User: The target is a bacterial DUF3224 domain-containing protein: MGKSEATGTFEVRLTPAESGDGPIGTLSIDKTFQGDLQGTSVGQMLAFRTPVEGSAGYVAMERVTGTLAGRHGSFTLQHNGLMDRGAPSLAVVVVPDSGTDGLSGLTGTMEIIVSPGRHDYCFHYGLPA

The starting antibody Fv, numbered sequentially along each chain, is: VH: EVQLVESGGGLVQPGGSLRLSCSASGFTFSNVNMHWVRQVPGKGLVWISFTSWNGSKTAYADSVRGRFIISRDNAKNTLYLEMNNLRGEDTAVYYCARDVPRLSDWGQGTLVTVSS VL: DIQLTQSPDSLAVSLGERATINCKSSQSYYTENFGRLVANWYQQRPGQPPRLLIHWDNRRHSGVPDRFSGSGFGTDFTLTITSLQAEDVAIYYCQQDSKDSATFGQGTKLEIK

The two are predicted to dock like this:
Amino acid sequence: MGKSEATGTFEVRLTPAESGDGPIGTLSIDKTFQGDLQGTSVGQMLAFRTPVEGSAGYVAMERVTGTLAGRHGSFTLQHNGLMDRGAPSLAVVVVPDSGTDGLSGLTGTMEIIVSPGRHDYCFHYGLPA
Amino acid sequence: EVQLVESGGGLVQPGGSLRLSCSASGFTFSNVNMHWVRQVPGKGLVWISFTSWNGSKTAYADSVRGRFIISRDNAKNTLYLEMNNLRGEDTAVYYCARDVPRLSDWGQGTLVTVSS
Amino acid sequence: DIQLTQSPDSLAVSLGERATINCKSSQSYYTENFGRLVANWYQQRPGQPPRLLIHWDNRRHSGVPDRFSGSGFGTDFTLTITSLQAEDVAIYYCQQDSKDSATFGQGTKLEIK
Repeated sequence: MGKSEATGTFEVRLTPAESGDGPIGTLSIDKTFQGDLQGTSVGQMLAFRTPVEGSAGYVAMERVTGTLAGRHGSFTLQHNGLMDRGAPSLAVVVVPDSGTDGLSGLTGTMEIIVSPGRHDYCFHYGLPA
Repeated sequence: EVQLVESGGGLVQPGGSLRLSCSASGFTFSNVNMHWVRQVPGKGLVWISFTSWNGSKTAYADSVRGRFIISRDNAKNTLYLEMNNLRGEDTAVYYCARDVPRLSDWGQGTLVTVSS
Repeated sequence: DIQLTQSPDSLAVSLGERATINCKSSQSYYTENFGRLVANWYQQRPGQPPRLLIHWDNRRHSGVPDRFSGSGFGTDFTLTITSLQAEDVAIYYCQQDSKDSATFGQGTKLEIK
């Protein structure tokens, strides 16, 4: 068992749900990962934006299918995020025992940096031998 | 060790053309995005162009759009900048840079001088 | 188009003291998936190519001494150099990504007083 780091970029499409007209936004997630993690994901996001610029929250779940360290499989990421007048606090973690096939036993946390025209990740992960 | 080596700079007349090359080694070139950045001697850094890892996305600064063409040959580990219709304001040192995670590695630069 | 303004344009600081360089963006940026402006910092010593110091606001690049730190959010970002050393004489640039492009600040020249 070892701890490793995977970096790269992703493209994301967030699509608002047509039936979600209440104060809590509902969005679907579609991502494509490039770099050390190669694959795609689909997921769902709940979001709430306040009238104060840069103050908001979201939670999300996304199922990733792809290749990491030469191993193919799937796993699930859970997001919990807050932004306080522009200062972010974000946790993105592998749901325990969500890994399949070559990614069975995967653990880890992911850092996500989203900036204009650019989405980066740094995935700190562990895989059983 | 990551190495980036620019070549192809030199003296050229206004309206002329020049092709810069950037030879890459020490990493898997086909996995990373690449950039060109220039610097007029004694002045600041100015971003010029970007190409994605497989060449499918490109972007250009407004000052060079339509005149410069970025490309890459992943089989040869080489990044290119074709510069056409050169102007005096294009005189600068041109750097190639590797983007992992930002402009993490830079070449030594190659000087382009546009003078009649 | 995002404009970046660094302050000061130049500064002189005594060896062992603290230097502070500010970078201000002309616009804010926020999205539902926590998109924001992110500052990166570069050092360029005389006659050398630029060197990445800090990325993603406050992440020190490999090999960069811990006397360099980044901070800030929103539109205002700061590079701090503590325990200034002679080798820190350089021009410092902040940089932010724009959609489909990148932008550098004008640079700040740091000298030993």

Advisor: Every structure and outcome here comes from a model's prediction, not an experiment.

User: Would you expect H:Arg102 to Ala with L:Tyr30 to Ser to help engagement?

Advisor: Yes, it should help, making this the template. In heavy-chain CDR3, H:Arg102 bonded to target Ser115 and Asp120 but crowded the like-charged Arg118 (unprefixed residues are the target's). L:Tyr30 packed around Met83. Both replacements make little contact, and the binder shifts, bringing H:Asn33, H:His35 and H:Phe50 onto Pro116. Relieved repulsion may contribute.

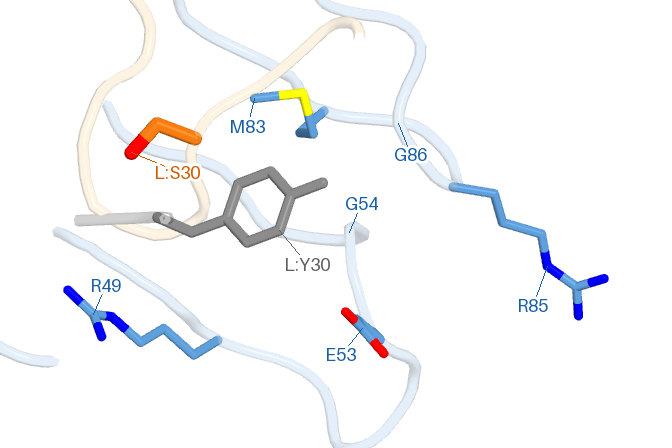
L:Tyr30 to Ser near Glu53 and Met83, with the old side chain gray, the new orange and target residues blue. The close-ups each come from a single predicted structure, whose polar contacts are dashed; the text counts only contacts that most of the models share.

User: What would L:Tyr29 to Leu, L:Arg59 to Asp and L:Ser98 to Gly do to binding?

Advisor: Probably weaken it greatly, and no reliable pose emerges. L:Tyr29 packed on Met83 and Gly86, while L:Arg59 paired with Glu5, which aspartate might repel.

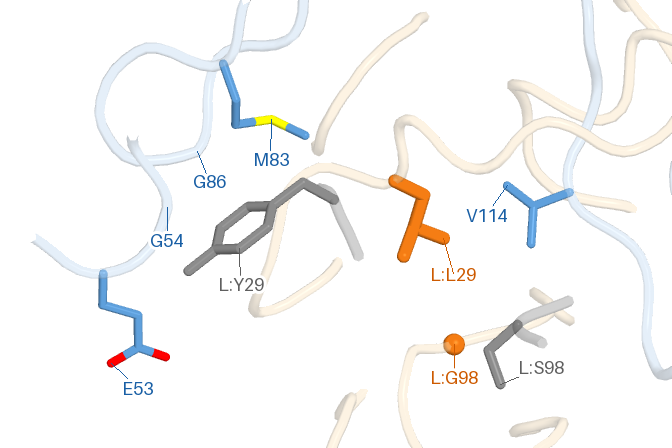
L:Tyr29 to Leu and L:Ser98 to Gly, overlaid on the earlier pose near Met83, Gly86 and Val114.

User: Is the design with L:Asn33 to Met and L:Ser101 to Trp stronger or weaker than the template?

Advisor: Much weaker, the prediction says, with no dependable placement. L:Asn33 lay against Val114, and L:Ser101 grazed Pro116, where tryptophan may be too bulky.

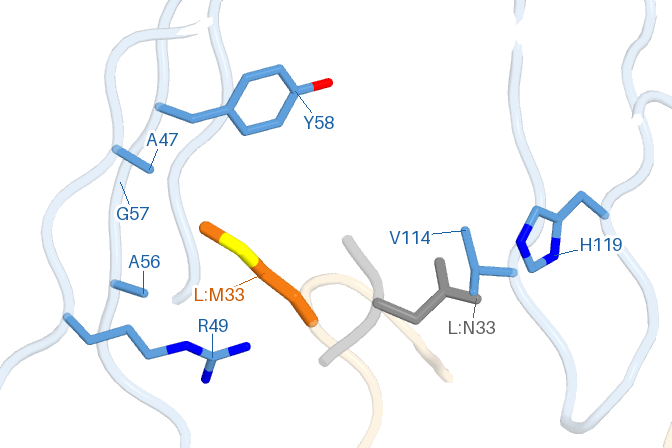
L:Asn33 to Met near Tyr58, Val114 and His119.

User: With L:Asp97 to Asn, L:Ser98 to Gly and L:Ala102 to Met, does the binder become less sticky?

Advisor: No, it is predicted to be stickier, and becomes the template. In CDR-L3, L:Asn97 keeps aspartate's Pro116 contact and adds a hydrogen bond to Val114's backbone, plausibly because an amide can donate one. L:Met102 newly reaches Pro116, while L:Gly98 remains peripheral. Their individual contributions are unresolved.

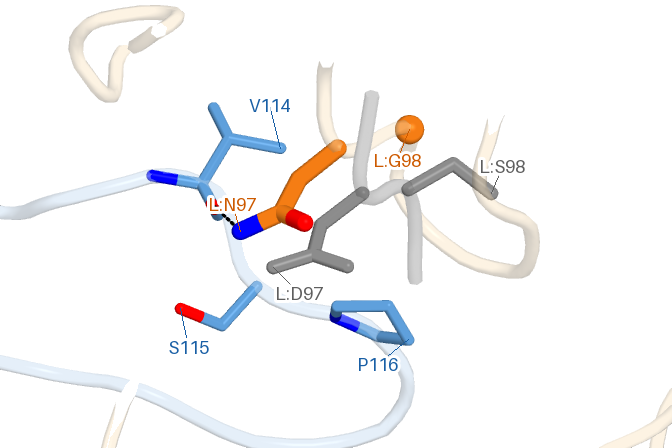
L:Asp97 to Asn and L:Ser98 to Gly beside Val114, Ser115 and Pro116.

User: Would H:Phe50 to Met, L:Gly35 to Ser and L:Ser101 to Arg help engagement?

Advisor: No, they should hinder it. H:Met50 loses the ring's Gly117 contact, and L:Arg101 only brushes Pro116. L:Ser35 bonds to Ile112's backbone, but neighbouring L:Arg36 loses its backbone bonds to Ile112 and Val114, perhaps a poor exchange.

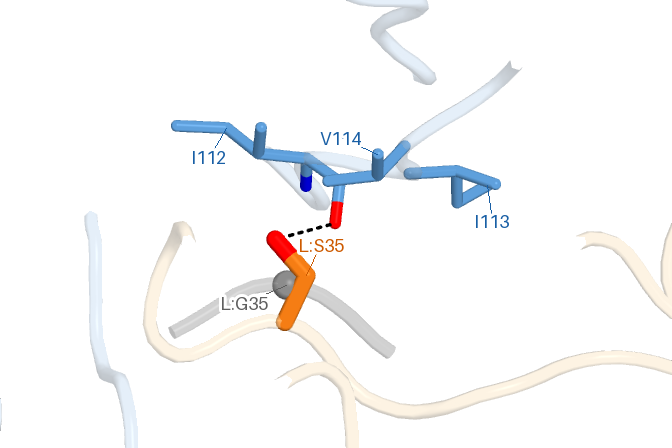
L:Gly35 to Ser beside Ile112, Ile113 and Val114.

User: What would H:Val32 to Tyr and H:Val100 to Lys do to binding?

Advisor: Probably nothing, so the template stays. Neither valine made steady contact. H:Tyr32 in CDR-H1 now packs on Gly35 and hydrogen-bonds to Asp36, while H:Lys100 in CDR-H3 forms a salt bridge with Asp36. The binder shifts, however, and lost heavy-chain contacts with Pro116 may cancel the gain.

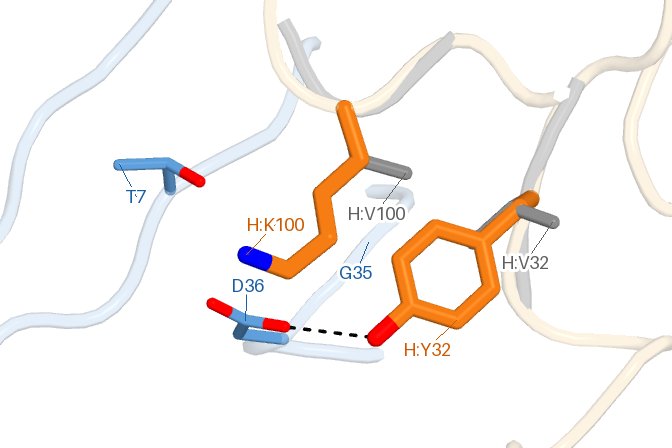
H:Val32 to Tyr and H:Val100 to Lys near Thr7, Gly35 and Asp36, with the old binder overlaid on the new pose.

User: Is the design with H:Phe50 to Trp, L:Asn33 to Asp and L:Arg36 to Gln stronger or weaker?

Advisor: Weaker, as modelled. H:Trp50 keeps the same partners, and L:Asp33 trades Val114 packing for a backbone bond with His119. Neutral L:Gln36 retains its backbone bonds but loses the Glu111 salt bridge and Ile113 packing. That may matter, although L:Arg59 takes over Glu111.

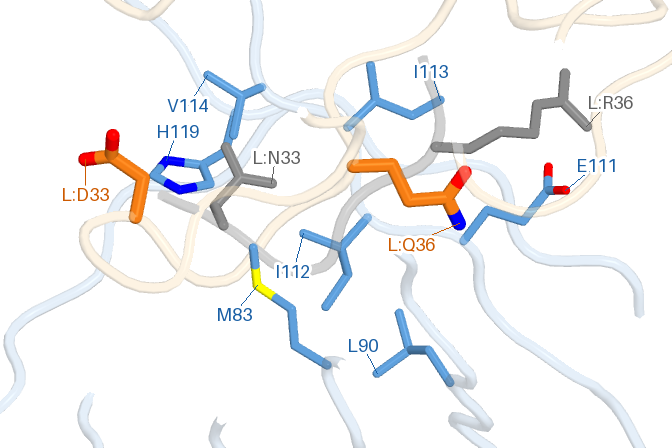
L:Arg36 to Gln and L:Asn33 to Asp near Glu111, Ile113 and His119.

User: Do H:Lys57 to Leu, L:Thr31 to Phe and L:Asn33 to Met make it less sticky?

Advisor: No, it should be about equally sticky, leaving the template unchanged. H:Leu57 still touches Gly117, and L:Met33 adds His119 contacts, so methionine is tolerable here. L:Phe31 covers Ala56, Tyr58 and Met83 where threonine hardly reached, but L:Phe34 loses packing, suggesting the rings compete.

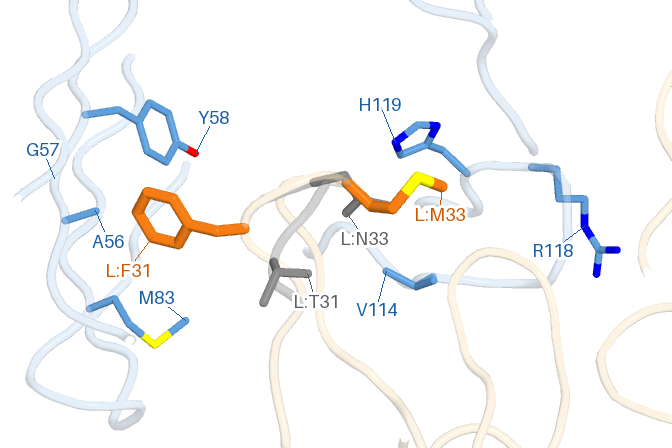
L:Thr31 to Phe and L:Asn33 to Met near Tyr58, Met83 and His119, with the old binder overlaid on the new pose.

User: Would you expect H:Lys57 to Arg, L:Gly35 to Ala and L:Arg36 to Lys to help?

Advisor: No, they should hinder engagement. H:Arg57 only skims Gly117, while L:Ala35 packs on Ile112 and Val114. L:Lys36 keeps the salt bridge and backbone bonds but loses Ile113, hinting that arginine offers more than charge.

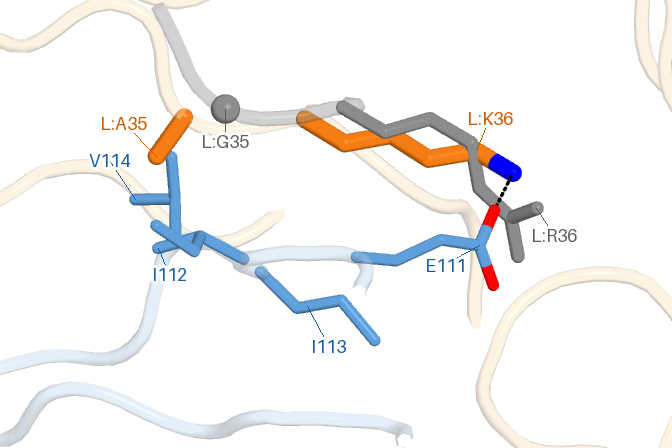
L:Arg36 to Lys and L:Gly35 to Ala along Glu111 to Val114.

User: What would H:Val32 to Tyr, H:Lys57 to Arg and H:Val100 to Lys do together?

Advisor: Probably strengthen binding, so this becomes the template. The binder again shifts, with H:Tyr32 and H:Lys100 holding Asp36, H:Asn31 bonding to Gly35's backbone and H:Trp53 to Gln34. In CDR-H2, H:Arg57 leaves lysine's Gly117 contact for a salt bridge with Glu11. The other two substitutions alone changed little, so arginine appears to make this pose worthwhile.

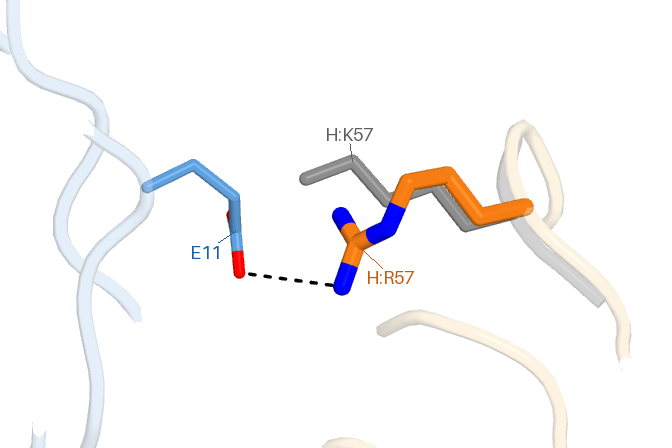
H:Lys57 to Arg beside Glu11, with the old binder overlaid on the new pose.

User: Is the design with H:Tyr32 to Arg and L:Phe34 to Val stronger or weaker?

Advisor: It is predicted to be far weaker. H:Arg32 loses Gly35 and Asp36 despite its complementary charge, and the heavy chain slides back toward Pro116. In CDR-L1, L:Phe34 covered Tyr58, Gly81, Leu82, Met83 and Pro88, whereas the smaller valine reaches only Tyr58.

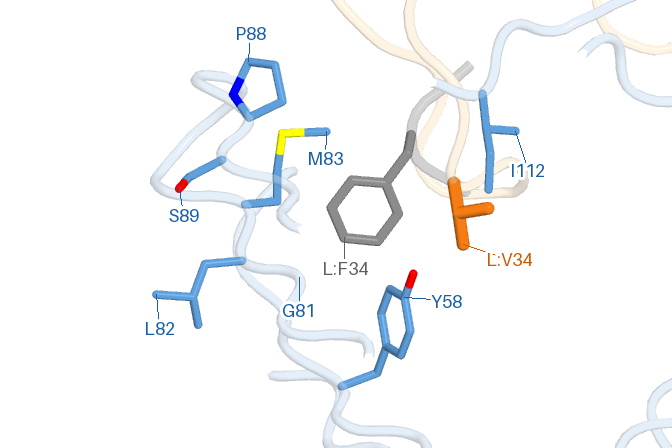
L:Phe34 to Val near Tyr58, Met83 and Pro88.

User: With H:Tyr32 to Asn and L:Gly35 to Tyr, is it less sticky?

Advisor: Yes, much less in the prediction. H:Asn32 makes no lasting contact, suggesting that polarity cannot replace the ring. L:Tyr35 gains packing on Leu90, Ile112, Val114 and His119, but the heavy chain again leaves target Gly35.

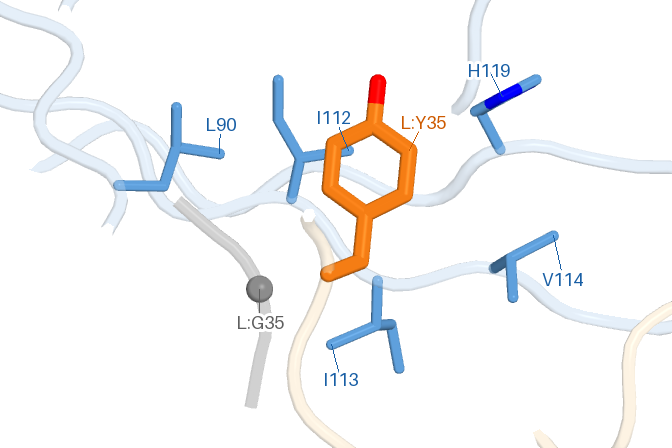
L:Gly35 to Tyr near Leu90, Ile112 and His119, with the old binder overlaid on the new pose.

User: Would H:Asn31 to Leu, H:Pro101 to Ser and L:Gln27 to Thr help engagement?

Advisor: No, they should hinder it severely. H:Leu31 preserves the Gly35 and Gln38 contacts, but H:Ser101 loosens from Thr7, L:Thr27 loses Pro116, and H:Trp53 loses its Gln34 bond. Proline's rigidity may also have supported CDR-H3.

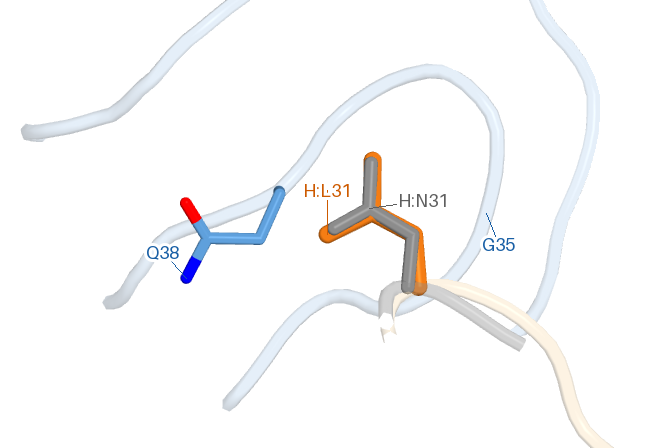
H:Asn31 to Leu beside Gly35 and Gln38.

User: What would H:Lys100 to His, L:Tyr29 to Phe and L:Gly98 to Ser do to binding?

Advisor: Probably weaken it sharply. Histidine, shorter and mostly neutral, loses Asp36 and Thr7, and the pose slips back. L:Phe29 gains packing on Met83, Pro88 and Leu90, apparently without compensating, while L:Ser98 stays marginal.

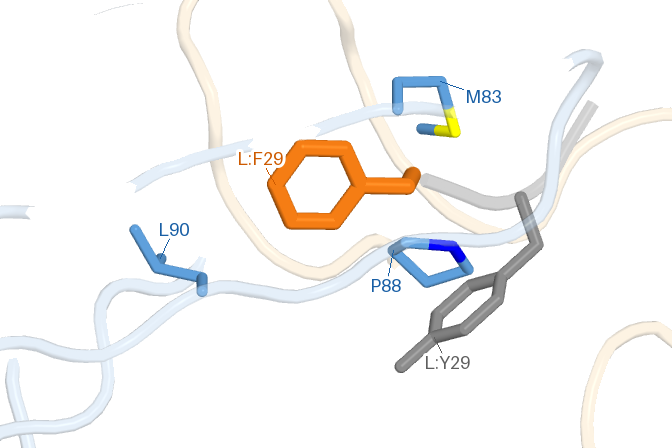
L:Tyr29 to Phe near Met83, Pro88 and Leu90, with the old binder overlaid on the new pose.

User: Is the design with H:Trp53 to Ser, H:Asp99 to Tyr and L:Phe34 to Leu stronger or weaker?

Advisor: Far weaker, as computed. H:Ser53 gives up tryptophan's packing across Thr32, Gln34 and Gln38. H:Tyr99 swaps the Arg118 salt bridge for packing and hydrogen bonds, and L:Leu34 keeps only Met83. Any of these could contribute.

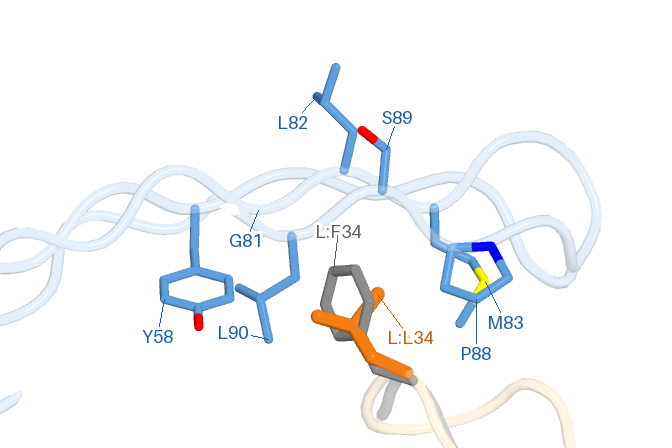
L:Phe34 to Leu near Tyr58, Met83 and Pro88.

User: Do H:Asn31 to Arg and L:Phe34 to Trp make it less sticky?

Advisor: Yes, it is expected to be less sticky. L:Trp34 covers most of phenylalanine's patch, adding Ala56 and Gly57. H:Arg31 loses Gly35 and Gln38, however, and H:Tyr32 releases Asp36 as the pose shifts, which seems the likelier cause.

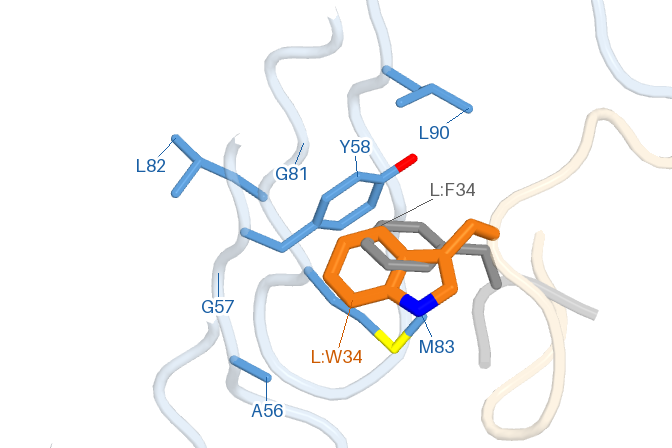
L:Phe34 to Trp near Ala56, Tyr58 and Met83.

User: Which design is best overall?

Advisor: The current template, predicted to bind far better than the start. It carries H:Tyr32, H:Arg57, H:Lys100, H:Ala102, L:Ser30, L:Asn97, L:Gly98 and L:Met102: VH: EVQLVESGGGLVQPGGSLRLSCSASGFTFSNYNMHWVRQVPGKGLVWISFTSWNGSRTAYADSVRGRFIISRDNAKNTLYLEMNNLRGEDTAVYYCARDKPALSDWGQGTLVTVSS VL: DIQLTQSPDSLAVSLGERATINCKSSQSYSTENFGRLVANWYQQRPGQPPRLLIHWDNRRHSGVPDRFSGSGFGTDFTLTITSLQAEDVAIYYCQQNGKDSMTFGQGTKLEIK

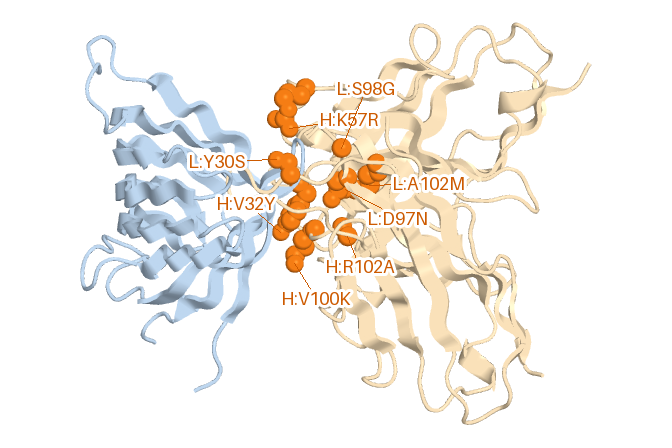
The final complex, with the target pale blue, the binder pale orange and changed side chains as orange spheres.

User: What does this target want from a binder?

Advisor: The predictions favor complementary charges: H:Lys100 at Asp36, H:Arg57 at Glu11, H:Asp99 at Arg118 and L:Arg59 at Glu111. They also favor aromatic rings, with H:Tyr32 at Gly35 and Asp36, H:Trp53 across Gln34, L:Phe34 over Tyr58 and Met83, and L:Trp56 around Ile113 and Asp120. H:Asn31 and L:Arg36 supply backbone bonds to Gly35 and Val114.

With the caution that substitutions came in groups, the predictions argue against shrinking the rings at H:32, H:53 and L:34, neutralizing H:Lys100, enlarging L:Gly35 or crowding Arg118 with positive charge. Extra packing seems of little use when it costs the heavy chain its hold on Gly35 and Asp36.